# Reshaping a nanobody against a Desulfomicrobium Hpt domain

A tyrosine stands on one of the target's helices, with an acidic residue a turn away on either side and hydrophobic side chains nearby. This mostly helical site belongs to an Hpt domain-containing protein from Desulfomicrobium, and the binder is a 117-residue nanobody. All complexes here are models, and all outcomes are predictions drawn from them rather than measurements.

Target sequence: MNKIEHENFLIWDKETMLERFLGDEHLAKEILTYFLEDLPLRIEGLKKSLNAKDMASAALHAHSVRGAAANMGADILQHLAKEMEVACNNNDVDNLNRNIKSLEEAAQDFLKEISMHEN

Starting nanobody: EVQLVESGGGLVQTGGSLRLSCTASGSNIRFFNMGWYRQVPGTQYELVAGITVGGKTDYEDSVKGRFTISRDNAKNTLYLQMNSLKPEDTGMYYCAGTDFLYGERSWGQGTQVTVSS

This is the structural model for those sequences.
Amino acid sequence: MNKIEHENFLIWDKETMLERFLGDEHLAKEILTYFLEDLPLRIEGLKKSLNAKDMASAALHAHSVRGAAANMGADILQHLAKEMEVACNNNDVDNLNRNIKSLEEAAQDFLKEISMHEN
Amino acid sequence: EVQLVESGGGLVQTGGSLRLSCTASGSNIRFFNMGWYRQVPGTQYELVAGITVGGKTDYEDSVKGRFTISRDNAKNTLYLQMNSLKPEDTGMYYCAGTDFLYGERSWGQGTQVTVSS
Repeated sequence: MNKIEHENFLIWDKETMLERFLGDEHLAKEILTYFLEDLPLRIEGLKKSLNAKDMASAALHAHSVRGAAANMGADILQHLAKEMEVACNNNDVDNLNRNIKSLEEAAQDFLKEISMHEN
Repeated sequence: EVQLVESGGGLVQTGGSLRLSCTASGSNIRFFNMGWYRQVPGTQYELVAGITVGGKTDYEDSVKGRFTISRDNAKNTLYLQMNSLKPEDTGMYYCAGTDFLYGERSWGQGTQVTVSS
């Protein structure tokens, strides 16, 4: 716990992402493109589940985003998705609105970060 | 979400061939680890052949050299070419895929393969 709080969280840890794909940059780029296209849909699915008060589905969406973010080296997004998953599992309604806004912001920051590296 | 529909099963004589197809919709199987599974009634599912996102193939020992897994990403279709069929190959064959990024698994409804003596 304390180590995580003292380390710099990255919007995108490209090196960690490439290690997961054994240095295959073509495959990594294809999967990254897939993630960028699908991530907004996953966030919308999470929001719809929250609006329907379906906390089990919301937690599954958050869990999926957390795992995908870890694979793509999106450290900030990963941690916020974990916080969202926990809030869903605890049915913590007051924190759900704050967590979903933070998660959406982190997703946008990740999209911007990737877009800037493509230049 | 991906929807998987198998076809190509049927009745065939020992030594014969069949080609199974699995057509996908909803998502591109390019981003899936795909496989063919089979079940003989009263048994567990067994992986027959798999193909990863990176293109690496793997086969159950009993089908090596007789079966070939492949895919056509443009047609969003997975194939299993089954040659030199034996009665022990009889079973229900299922297409399955695991989304590489999210780990979500999808199954088809299955297609029956029956190999007569």

Numbering runs sequentially along each chain, not by an antibody scheme. Every change is made in the binder, starting from the best design so far, called the baseline.

## Round 1: F100I+L101Y

The starting nanobody has no reliable placement on the target, so F100 and L101, both in CDR3, have no known partners. Swapping them for isoleucine and tyrosine gives a predicted loss, and the baseline stays. The variant cannot be placed either, leaving no contacts to explain the result.

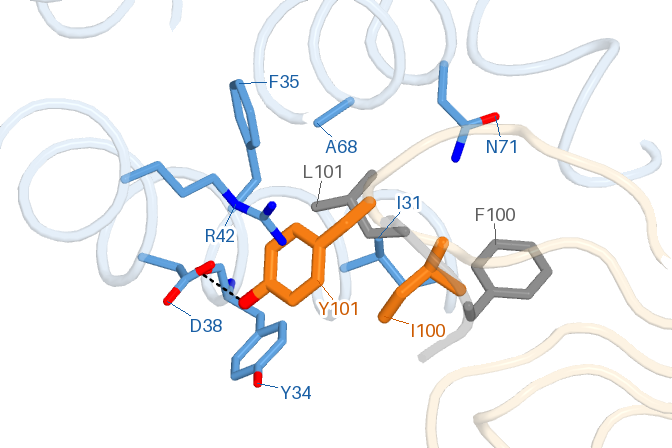
L101Y and F100I near target I31, Y34, F35 and D38, with old side chains gray, new ones orange and target residues blue. Each close-up shows one of several predicted models, with close polar atoms joined by dashes; the discussion ignores those that don't recur across predictions.

## Round 2: G54M+F100Y

G54 in CDR2, also without known partners, gains a side chain, while F100 gains a hydroxyl. The modelled interaction gets stronger, and this design becomes the baseline.

The nanobody now takes a definite position. M54 lies against target F21 and L27, and Y100 against target F21 and I31. Covering this hydrophobic patch from two loops probably helps anchor the binder, though the credit cannot be divided.

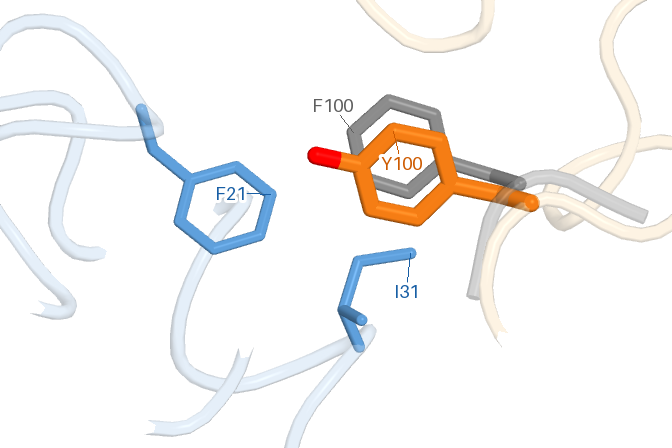
F100Y beside target F21 and I31.

## Round 3: R30Y+Y100G+L101F+Y102N

In CDR1, R30 forms a salt bridge with target E30. In CDR3, Y100 covers target F21 and I31, while L101 nestles among target I31, Y34, F35, A68 and M72. Y102 hydrogen-bonds to target D38 and touches R42, S64 and A68.

Replacing all four brings a large predicted loss and no trustworthy pose. Removing a charge pair and two contacting rings at once is the likely cause.

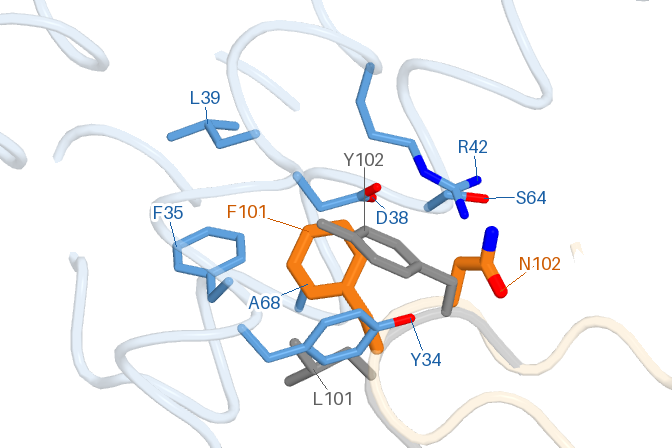
L101F and Y102N, laid onto the earlier design's pose, near target Y34, F35, D38 and R42.

## Round 4: D99E

D99 in CDR3 rests against target Y34 and hydrogen-bonds to it. With glutamate there, the nanobody is predicted to bind more weakly, and its placement becomes uncertain. The charge is unchanged, so the extra methylene may push the carboxylate out of bonding position.

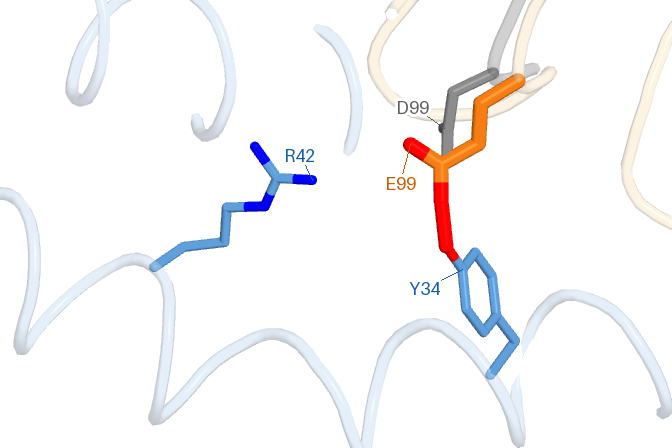
D99E with target Y34 and R42.

## Round 5: R30N+F31I+Y100G+Y102T

R30, Y100 and Y102 hold the contacts described in round 3, and F31 in CDR1 leans on target E30, I31 and Y34. This variant comes out far behind in the prediction, without a settled pose. Every replacement is smaller, so the binder probably gives up too much contact surface along with its salt bridge to E30.

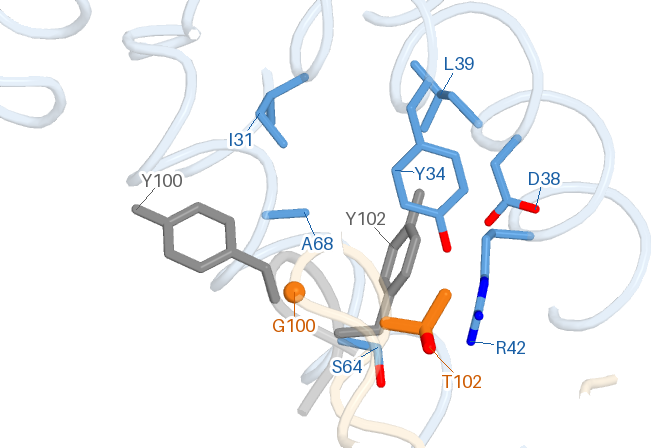
Y102T and Y100G, laid onto the earlier design's pose, near target I31, Y34, D38 and R42.

## Round 6: F31I+Y102F

F31I removes the ring lying against target E30, I31 and Y34, and Y102F removes the hydroxyl from the residue bonded to target D38. The pair is predicted to stabilize the complex and is carried forward.

Binder I31 still touches target I31 and Y34. F102 loses the hydrogen bond but adds target Y34 and F35 to its neighbors D38, R42, S64 and A68. Binder R30 also gains a salt bridge to target D24 and closer contact with L27 and E30. The ring at 102 seems to matter more than its hydroxyl, although neither change is tested alone.

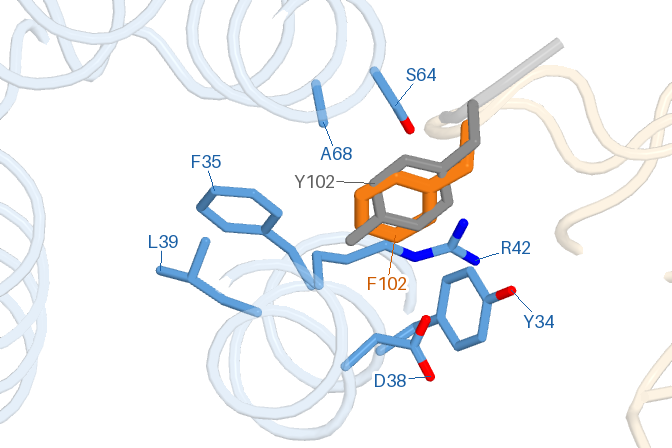
Y102F among target Y34, F35, D38, R42, S64 and A68.

## Round 7: F102N+E104G

F102 occupies the space just described, and E104 in CDR3 forms a salt bridge with target R42. Changing both is predicted to destabilize the complex greatly, and no dependable pose remains. Asparagine presumably cannot fill the ring's place, and glycine offers R42 no countercharge.

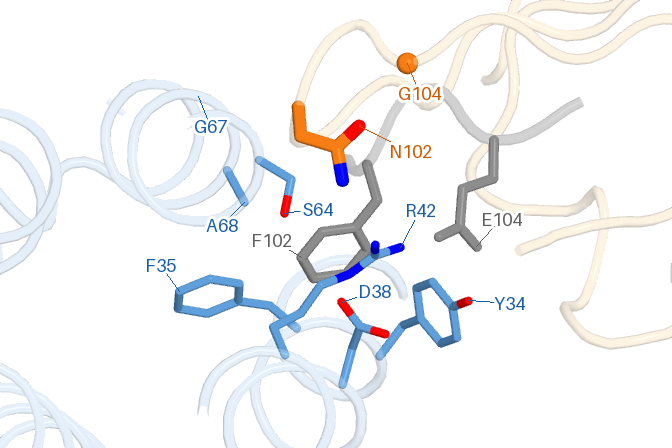
F102N and E104G near target F35, D38, R42 and S64.

## Round 8: V53N+D99S+L101F+F102W

V53 in CDR2 only grazes target L27, D99 bonds to target Y34, and L101 and F102 sit side by side against target F35 and A68. The modelled interaction gets much weaker, with no clear docking position. Enlarging both hydrophobic neighbors may crowd the site, but the other changes could contribute.

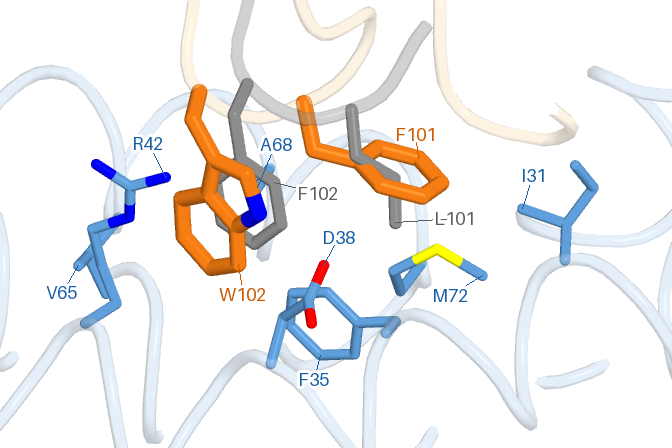
F102W and L101F near target I31, F35, A68 and M72.

## Round 9: R30N+I31D+L101V+F102L

R30 pairs with target D24 and E30, binder I31 touches target I31 and Y34, and L101 and F102 keep their places. The result is a large predicted loss, again without a credible pose. Smaller residues at 101 and 102 may leave gaps, while CDR1 trades a positive charge for a negative one near the target's acids.

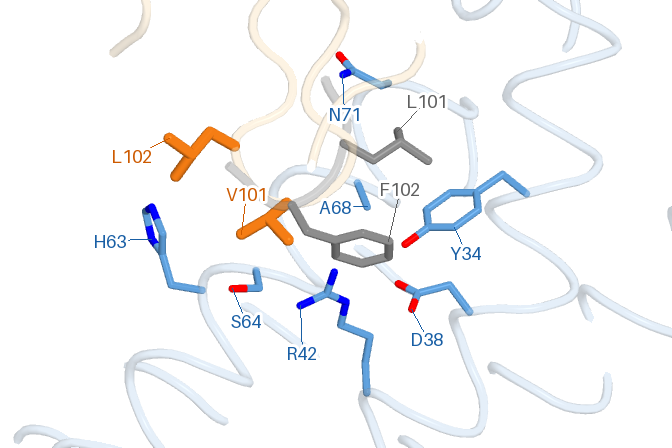
L101V and F102L near target Y34, D38, S64 and A68.

## Round 10: D99Y

D99, the hydrogen-bond partner of target Y34, becomes tyrosine. This design is predicted to bind much more tightly and takes over as the baseline.

Y99 lies against target D38 and hydrogen-bonds to it, while binder N28 in CDR1 picks up a bond to Y34. The R30 bridge to target D24 and the F102 contact with Y34 disappear. The likely benefit is that a neutral hydrogen-bond donor replaces a negative charge close to D38.

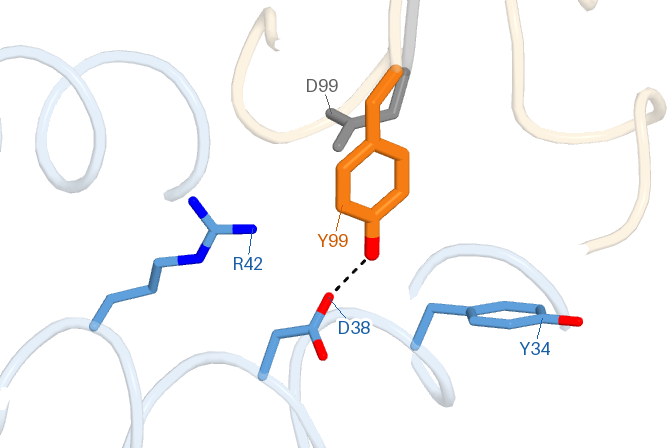
D99Y with target Y34, D38 and R42.

## Round 11: S27T+I31P+E104D+R105E

Binder I31 now touches only target Y34, and E104 pairs with target R42. S27 in CDR1 and R105 in CDR3 have no lasting contacts. Together, the four changes yield a predicted gain and enter the baseline.

P31 keeps the Y34 contact, D104 keeps the salt bridge, and T27 and E105 stay out of the interface. R30 shifts its packing from target E30 to Y34, and M54 regains contact with target L27. Proline might stiffen CDR1 helpfully, but these small shifts do not clearly explain the gain.

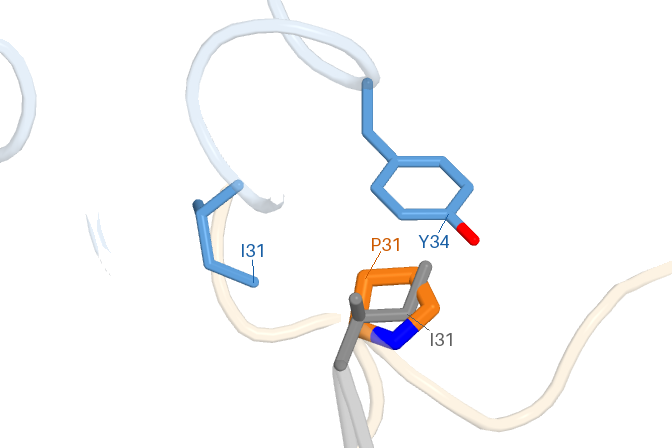
I31P beside target I31 and Y34.

## Round 12: L101Y

L101 sits in the hydrophobic pocket formed by target I31, Y34, F35, A68 and M72. Tyrosine in its place comes out far behind in the prediction.

Y101 hydrogen-bonds to target D38 and to the backbone of Y34 and A68, but no longer touches M72. Meanwhile Y99 loses its hold on D38, and Y100 leaves target I31. The larger, polar ring appears to displace its neighbors, so new hydrogen bonds need not mean a better fit.

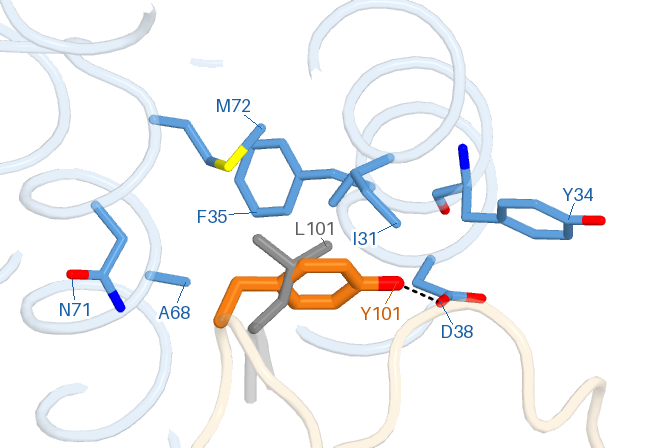
L101Y among target I31, Y34, F35, D38, A68 and M72.

## Round 13: N28T+Y99E+Y100I+L101F

N28 bonds to target Y34, Y99 bonds to target D38, Y100 covers target F21, I31 and N71, and L101 fills its pocket. With all four replaced, the nanobody is predicted to bind far more weakly and cannot be placed with confidence. Repulsion between E99 and D38 is one plausible cause among several.

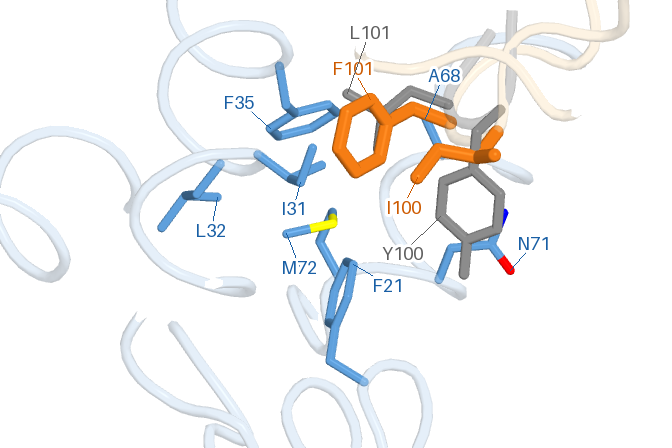
L101F and Y100I near target F21, I31, F35 and M72.

## Round 14: Y99M

Y99 both touches and hydrogen-bonds to target D38. Methionine brings a steep predicted loss and leaves the pose unresolved. Its flexible side chain has neither a ring nor a hydrogen-bond donor, which suggests that hydrophobic bulk alone is not enough here.

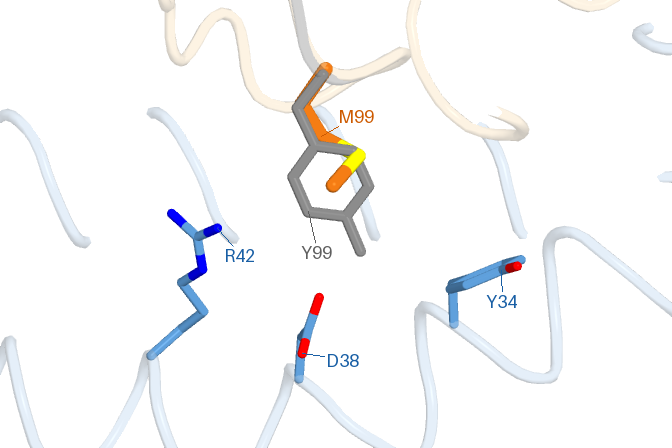
Y99M, laid onto the earlier design's pose, with target Y34, D38 and R42.

## Round 15: P31F+M54N+D58G+L101F

P31 rests on target Y34, M54 covers target F21, L22 and L27, and L101 is in its pocket. D58 in CDR2 has no lasting partner. The modelled interaction weakens sharply, and no convincing pose emerges. Polar asparagine is probably a poor match for the patch under M54, and F101 may be too bulky, though neither effect is isolated.

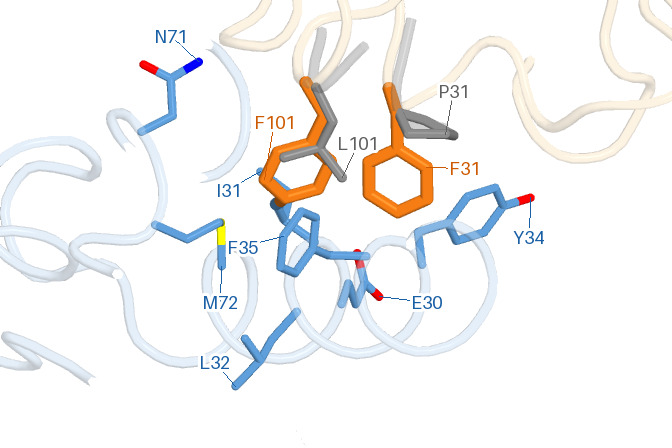
L101F and P31F near target E30, I31, Y34, F35 and M72.

## Round 16: Y100I+D104Y

Y100 lies against target F21, I31 and N71, and D104 pairs with target R42. Replacing them is predicted to destabilize the complex substantially, so the baseline stands.

I100 still touches F21 and I31, and its backbone bonds to N71, but Y104 finds no steady partner. The N28 bond to target Y34 and a bond from the F102 backbone to target S64 also go. The missing salt bridge is a likely cause, although the smaller residue at 100 may share the blame.

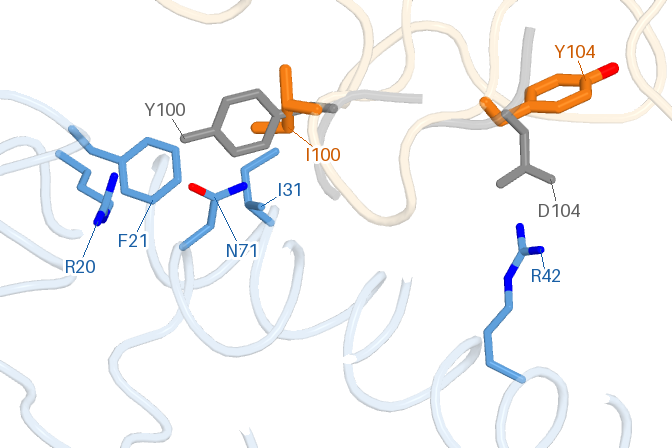
Y100I and D104Y with target F21, I31, R42 and N71.

## The best design

The round 11 design is the best overall, with a confidently modelled interface and a large predicted gain over the start. It carries S27T+F31P+G54M+D99Y+F100Y+Y102F+E104D+R105E.

Final sequence: EVQLVESGGGLVQTGGSLRLSCTASGTNIRPFNMGWYRQVPGTQYELVAGITVMGKTDYEDSVKGRFTISRDNAKNTLYLQMNSLKPEDTGMYYCAGTYYLFGDESWGQGTQVTVSS

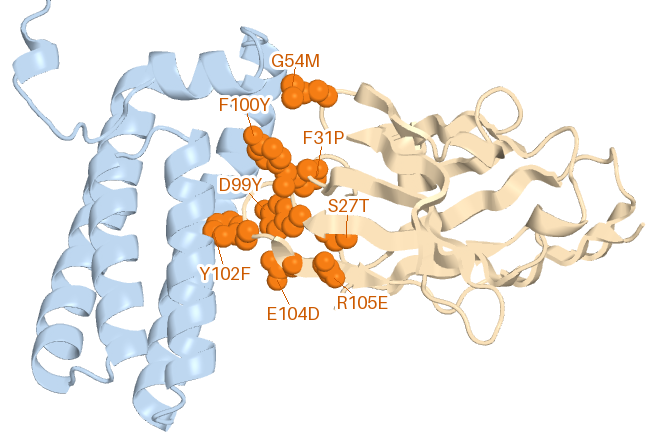
The final complex, with the target pale blue, the binder pale orange and side chains that differ from the start as orange spheres.

## What this target wants

The predictions favor an interface carried mainly by CDR3. Tyrosine at binder position 99 bonds to target D38, and another at 100 covers target F21 and I31. Leucine at 101 fits the pocket bounded by target F35, A68 and M72, phenylalanine at 102 lies between target D38 and S64, and an acid at 104 pairs with target R42.

The other loops add support. Methionine at 54 covers target F21, L22 and L27, arginine at 30 pairs with target E30, and asparagine at 28 and a compact nonpolar residue at 31 meet target Y34.

The predictions argue most directly against glutamate or methionine at 99 and tyrosine at 101. Designs that put phenylalanine at 101, shrink the rings at 100 or 102, or remove the charge at 30 or 104 also fall behind, but always alongside other changes, so those warnings are less certain.